The site on archaeal prefoldin subunit alpha poses a mixed chemical problem. Methionines, leucines and alanines lie among arginines and glutamates on a largely helical surface, so a binder has to cover nonpolar patches without stranding the charges beside them.

The target sequence is: MGMSEDEMRKLAYEMSFYRSQAAEMERQNAMVQQLLEENSATTKALESLGGISKETMFSVGSGVFIKGKATDEKRVLVEIGSHIIAEKTVEEAKALLAEKKKELSKAAAELSASMAEASRRMGDVEARAAALQK

The starting design, an 80-residue minibinder, is: SSLREMLAALIAAIRALDAGDPEEAERIMEDFVENTDNPRRADLARDIYDVLPPATPREREILRKLFERQLEIELAAEAA

Modelled complex:
């Protein structure tokens, strides 16, 4: 006997659902990876502050730079919320970045596991489709 | 039957999508929906077709082979 209308609709829906789920997770993973790169770059910049004794260039956006010097090599200002800035030592800021890196790495691992599950679910749909073709 | 016609239309639409002609795929589906007397079948065709343009070529191939198998079954049943 053949495949029912309900089975046709279900197969099509399941393919669409798992593809969409995987695509969304890929977008979230790309964002997490970008944040990890920014975290690493910021950490490296903080590690270099003790070497800023000369004028250097600071980006202000849209390809515009200003010249300046760090006036304090040991304390930085950290945005901790919308429009809320706290003064932290460089070491405190590095610890916050390390903790954020840990959170981001965990999110990336969870996304990777979820994407693998969506891929397995799609494989199950494909196997069921192959069985119906015989 | 309207099921046989739906399956034929879906198969042709998949081939048009894989050939890079989405406008032809849309025309094929619109022709089926406009000419069918079965509103449940039109709804089914639309639900299935909505999956096809964003699908990968492999996913479309899987569905096409399913529809081809089902079309064979319908043709055999109609011949009996």
């Amino acid at each position: 006997m053949g495949m029912s209308e309900d089975e046709m609709r279900k197969l099509a829906y399941e393919m669409s659902f798992y593809r969409s789920q995987a695509a969304e997770m890929e977008r979230q993973n790309a964002m997490v990876q970008q944040l990890l790169e920014e975290n690493s770059a910021t950490t490296k910049a903080l590690e270099s502050l003790g070497g800023i004794s000369k004028e250097t260039m600071f980006s202000v956006g849209s390809g515009v730079f200003i010249k300046g010097k760090a006036t304090d090599e040991k304390r930085v200002l950290v945005e901790i919320g919308s429009h809320i800035i706290a003064e932290k030592t460089v070491e405190e800021a590095k610890a916050l970045l390390a903790e954020k890196k840990k959170e981001l790495s965990k999110a990336a691992a969870e996304l990777s596991a979820s994407m693998a599950e969506a891929s397995r679910r799609m494989g199950d749909v494909e196997a069921r489709a192959a069985a119906l073709q015989k | 039957s309207s099921l046989r016609e739906m399956l034929a239309a879906l198969i042709a639409a998949i081939r048009a999508l894989d050939a890079g002609d989405p406008e032809e795929a849309e025309r094929i589906m619109e022709d089926f929906v406009e000419n069918t007397d079965n509103p449940r079948r039109a709804d089914l065709a639309r639900d299935i077709y909505d999956v096809l343009p964003p699908a990968t070529p492999r996913e479309r191939e899987i569905l096409r082979k399913l529809f081809e198998r089902q079309l064979e079954i319908e043709l055999a049943a109609e011949a009996a």

All structures here, and all gains, losses and unchanged results, are estimated by computation rather than measured. The binder's third helix lies along target E5 to S16, while its fourth runs from target R19 and E126 toward Q133 and the N-terminus. Each variant makes two replacements in the binder and is compared with the baseline, the best design so far.

The first variant, L to F at position 44 with K to Y at position 65, is predicted to impair binding severely. Binder L44 rests against target E5 and R9, and K65 against target Q133. The rings may be too bulky, but the variant cannot be docked reliably, so their contacts are unknown.

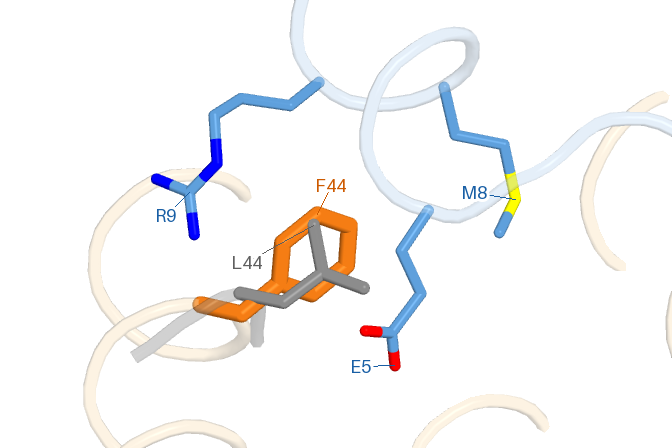
L to F at position 44, with the old side chain in gray, the new one in orange and target E5, M8 and R9 in blue. Dashes in these pictures mark polar contacts in a single prediction; the text follows the consensus of the predictions, so the two can differ.

With E to I at position 59 and Q to N at position 70, predicted affinity falls sharply, and no dependable complex emerges. Isoleucine cannot keep the salt bridge from binder E59 to target R19. Asparagine may be too short to reproduce binder Q70's hydrogen bond to the backbone of target M3.

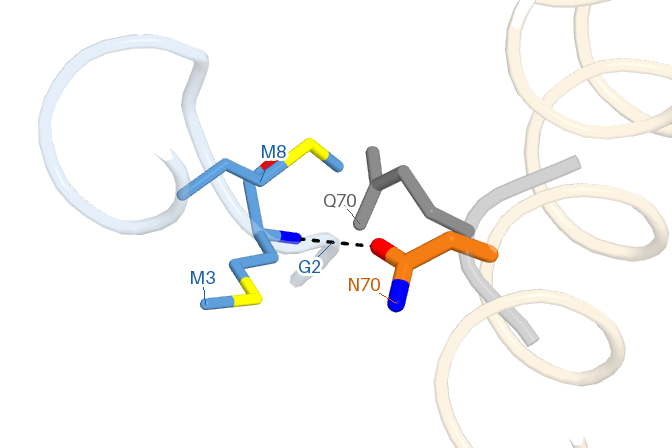
Q to N at position 70, near target G2, M3 and M8.

Combining L to F at position 66 with R to A at position 69 is predicted to be very harmful. Binder L66 sits among target M3, A129, L132 and Q133, where a ring may not fit, and alanine shortens a side chain that leans on Q133. The binder's placement becomes too uncertain to check either idea.

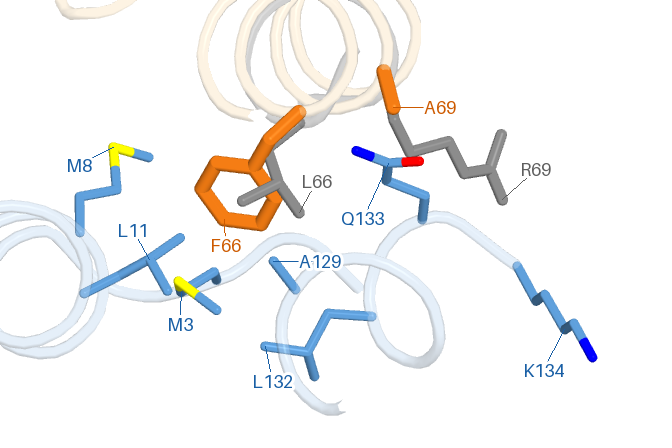
L to F at position 66 and R to A at position 69, with target M3, A129, L132 and Q133.

With R to H at position 41 and A to G at position 55, the modelled interaction gets stronger. Binder H41 hydrogen-bonds to target E5 in place of a salt bridge, and G55, like alanine, only grazes target R19. Elsewhere, binder V51 reaches target Y13, L63 reaches target A12, and P54 trades packing against R19 for a backbone hydrogen bond. A small resettling of the binder may explain the gain. Both replacements enter the baseline.

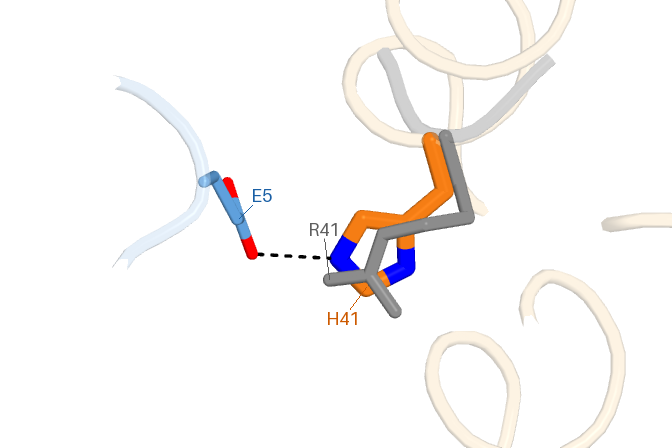
R to H at position 41, beside target E5.

L to W at position 44 together with L to A at position 66 is predicted to be strongly deleterious, leaving no trustworthy binding geometry. Tryptophan may crowd target E5 and R9, while alanine probably leaves a gap against target L11, A129 and L132.

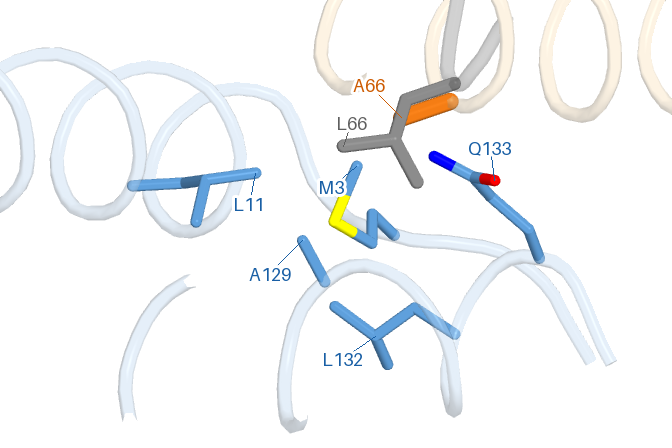
L to A at position 66, among target M3, L11, A129, L132 and Q133.

Predicted affinity falls with L to I at position 63 and I to Y at position 73. Binder I63 still meets target A12 and M15, and Y73 settles against target G2. Binder D47 loses its hydrogen bond to target Y13, but the local contacts do not explain the decline.

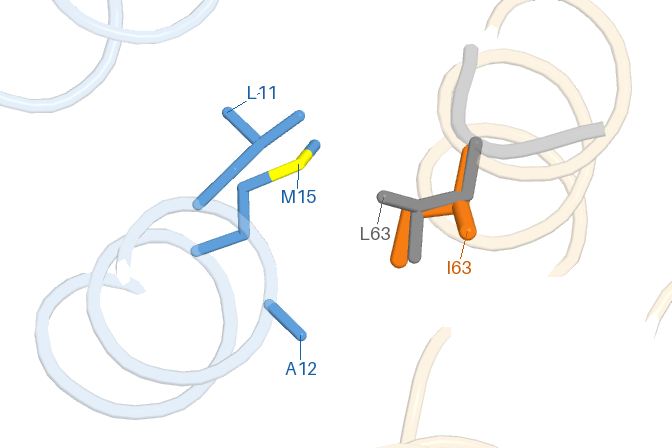
L to I at position 63, facing target L11, A12 and M15.

The next variant, D to L at position 47 and V to Q at position 51, makes the modelled interaction much weaker. Leucine lies against target R9, A12 and Y13 but gives up aspartate's salt bridge to R9 and hydrogen bond to Y13. Binder Q51 hydrogen-bonds to target R19 yet leaves Y13, and binder I62 loses target M15. The new contacts apparently do not repay those losses.

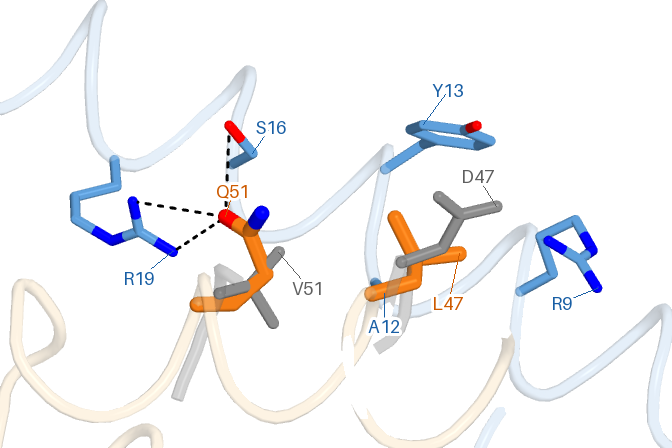
D to L at position 47 and V to Q at position 51, along target R9, A12, Y13, S16 and R19.

I to F at position 62 with L to I at position 66 is predicted to improve binding. The ring keeps target M15 and E126 and extends to L11 and A129, plausibly filling the space between the target's helices more completely. Binder I66 loses target L132, but its backbone takes over the hydrogen bond to target Q133 from position 62. Binder Q70 and I73 also gain Q133. The pair is carried forward.

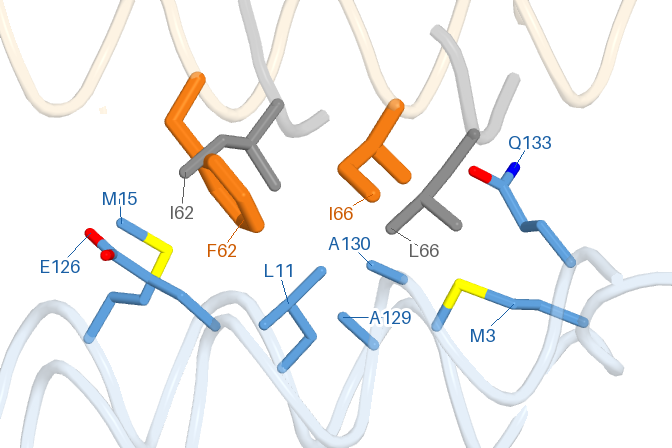
I to F at position 62 and L to I at position 66, with target L11, M15, E126, A129 and Q133.

For D to A at position 43 and L to N at position 63, predicted affinity falls steeply and the docking is unreliable. Binder D43 only brushes target R9, whereas L63 now covers target L11 and M15. A polar amide on that greasy patch is the likelier culprit.

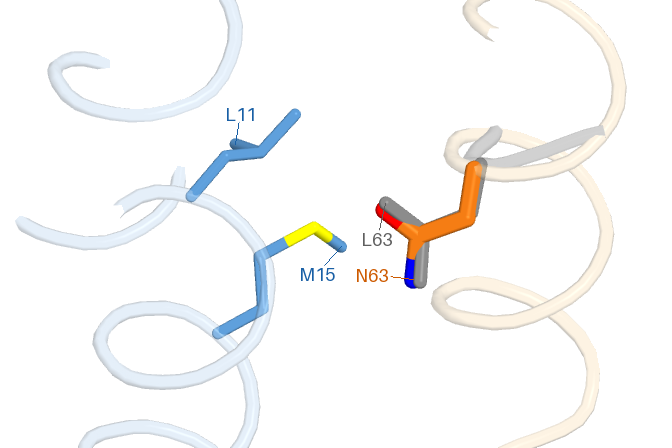
L to N at position 63, laid onto the baseline's pose near target L11 and M15.

L to F at position 7 plus I to K at position 48 is predicted to be highly deleterious, with no settled arrangement of the chains. Binder L7 is at the fringe of target M8, but I48 lies directly on target M8 and A12, where a lysine's charge would probably lack a partner.

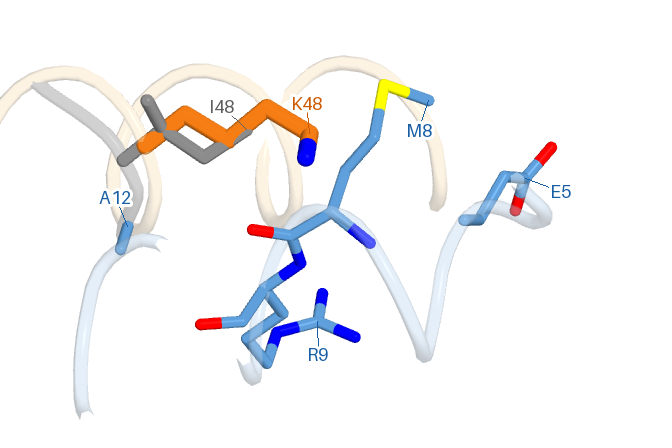
I to K at position 48, laid onto the baseline's pose by target E5, M8, R9 and A12.

The modelled interaction gets far weaker with L to K at position 44 and R to Q at position 69. Lysine might pair with target E5, but it also brings positive charge near target R9. Binder R69's hydrogen bond to the backbone of target Q133 is at risk too. The complex is too uncertain to show which matters.

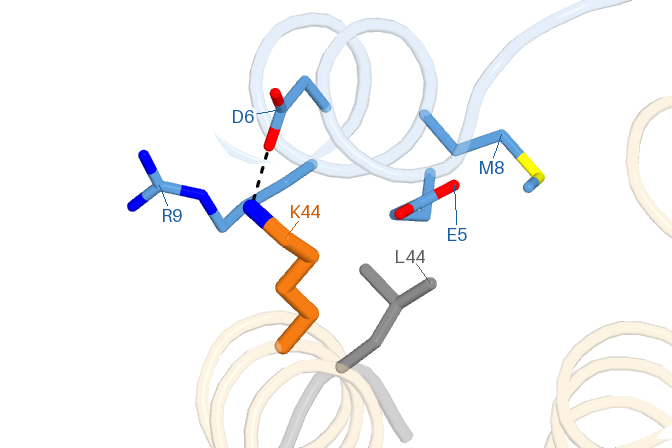
L to K at position 44, near target E5, D6, M8 and R9.

R to T at position 69 with I to S at position 73 is predicted to be neutral. Threonine stays against target Q133 without the hydrogen bond, and serine gives up target G2 and Q133, merely skimming M1. Those contacts seem dispensable, which casts more suspicion on the lysine in the previous variant. The baseline is unchanged.

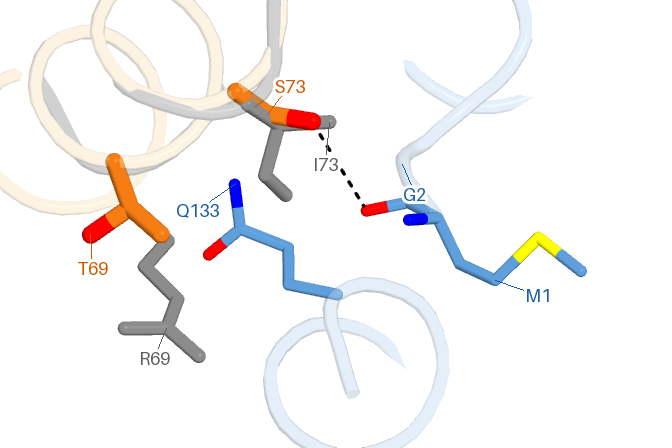
R to T at position 69 and I to S at position 73, by target M1, G2 and Q133.

Predicted affinity rises with G to F at position 55 and I to F at position 73. Where glycine offered almost nothing, binder F55 spreads from its loop over target M15, S16 and R19. Binder F73 adds target M1 to G2 and Q133, while binder E59 gains target M122 and Q70 gains target M8. Covering more surface is a plausible cause, though neither ring is tested alone. Both join the baseline.

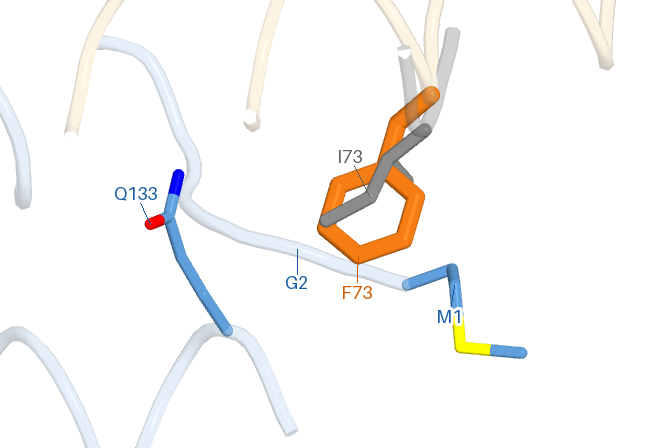
I to F at position 73, with target M1, G2 and Q133.

L to I at position 7 and E to D at position 59 are together predicted to be harmful. Binder I7 makes fuller contact with target M8, and D59 keeps the salt bridge to target R19. However, the shorter acid loses target M122 and sits near target E126, probably incurring repulsion. Binder F62 also slips off target L11.

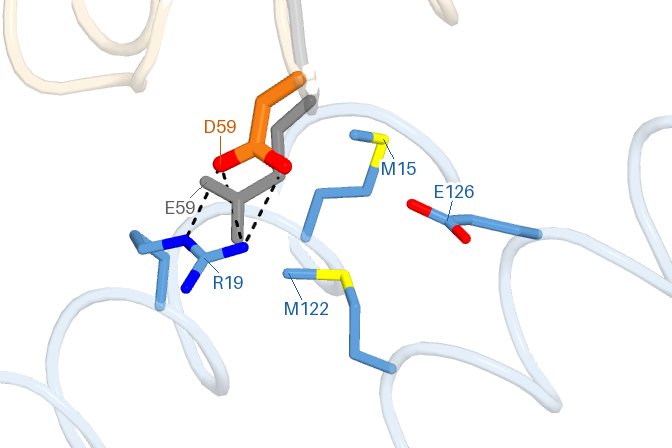
E to D at position 59, among target M15, R19, M122 and E126.

F to H at position 62 with Q to I at position 70 is predicted to impair binding greatly, and yields no credible docking. Histidine is a smaller, more polar cover for target L11, M15 and A129. Isoleucine's side chain cannot supply binder Q70's hydrogen bonds to target M3 and Q133. Either could be responsible.

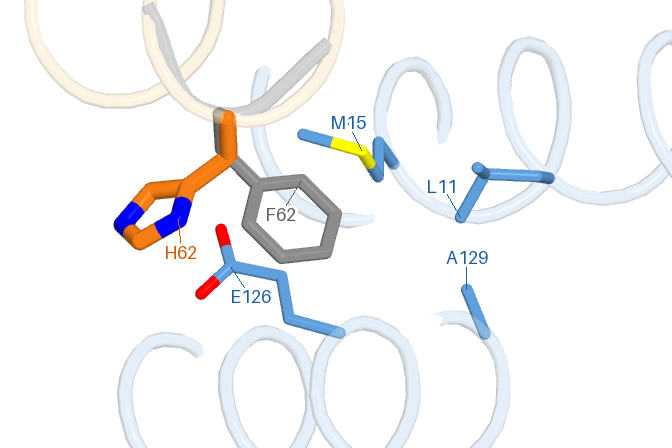
F to H at position 62, laid onto the baseline's pose with target L11, M15, E126 and A129.

With R to L at position 40 and L to Q at position 44, predicted affinity drops a long way and the binder's position is unresolved. Binder R40's salt bridge to target E5 is removed, and a polar amide replaces the leucine against the hydrocarbon stems of target E5 and R9.

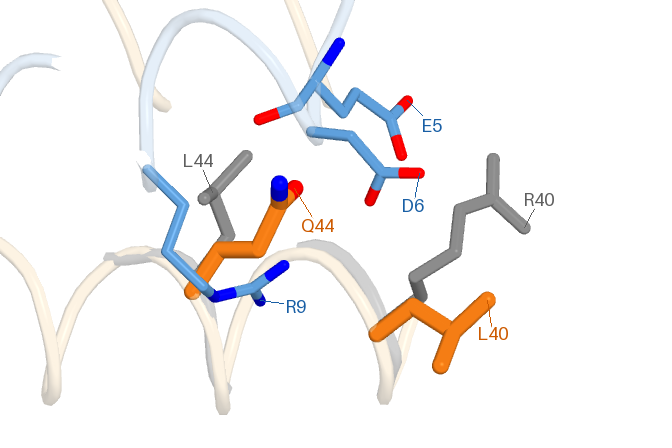
R to L at position 40 and L to Q at position 44, laid onto the baseline's pose near target E5, D6 and R9.

V to I at position 51 and Q to W at position 70 leave the modelled interaction much weaker. Isoleucine keeps target A12 and S16 but loses Y13. Tryptophan meets target M3, E5 and M8 without glutamine's hydrogen bonds. Binder E59 loses target M15 and M122, and F62 loses target L11, suggesting that the added bulk shifts the fourth helix.

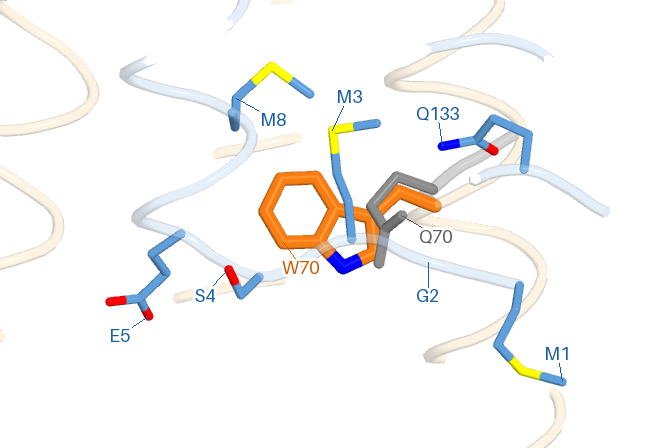
Q to W at position 70, with target M3, E5, M8 and Q133.

R to A at position 40 with F to Y at position 73 is predicted to be harmless, though no improvement, so the baseline stays. Alanine abandons target E5, and tyrosine retains only target M1. Since the salt bridge seems expendable, the earlier loss with binder L40 and Q44 more likely stems from position 44.

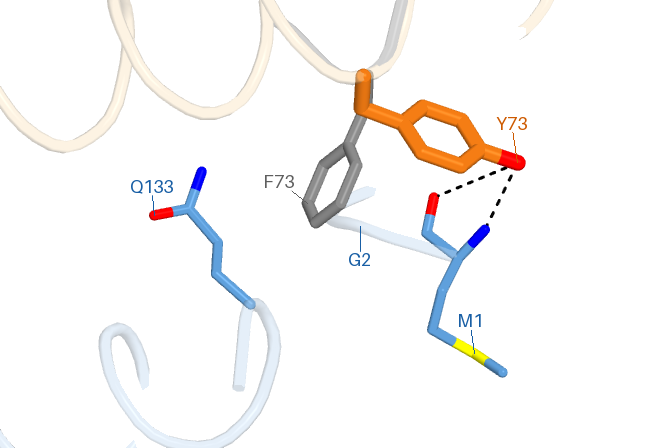
F to Y at position 73, near target M1, G2 and Q133.

F to H at position 55 and R to M at position 69 bring a large fall in predicted affinity. Methionine still touches target Q133, while histidine keeps target M15 and R19 but loses S16. Binder F62 and I66 both lose target L11, and E59 loses target M122. Threonine's earlier tolerance at 69 points tentatively to the histidine, perhaps because a polar ring suits target M15 poorly.

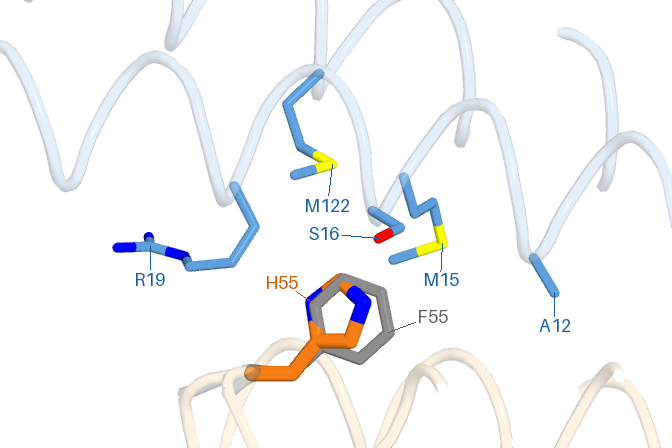
F to H at position 55, over target M15, S16 and R19.

The best design is therefore the one carrying H41, F55, F62, I66 and F73. It is predicted to bind far better than the start, with a confidently modelled interface.

Its sequence is: SSLREMLAALIAAIRALDAGDPEEAERIMEDFVENTDNPRHADLARDIYDVLPPFTPREREFLRKIFERQLEFELAAEAA

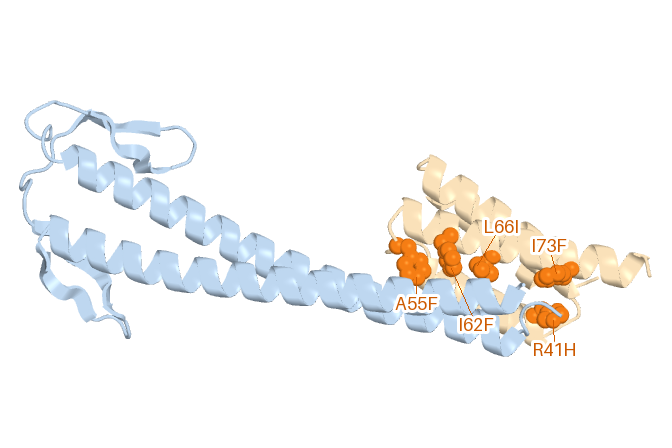
The final complex, with the target in pale blue, the binder in pale orange and side chains that differ from the start as orange spheres.

The predictions favor a closely fitted nonpolar center on target M8, L11, A12, M15 and A129, though paired replacements make each assignment an inference. On the binder, that means phenylalanine at 55 and 62, isoleucine at 48 and 66, leucine at 63 and a compact valine at 51. Leucine also suits position 44, where every variant with an aromatic, charged or polar substitute fares badly.

Around this center, the predictions favor polar side chains of the right reach: binder D47 for target R9 and Y13, E59 for target R19, and Q70 for the target's M3 backbone and Q133. Binder H41 hydrogen-bonds to target E5, and R58 pairs with target E126, though position 58 is untested. Positions 40, 69 and 73 appear more forgiving. The things to avoid are polar or charged groups on the nonpolar patch, a shortened acid at 59, and losing the hydrogen bonds at 47 and 70.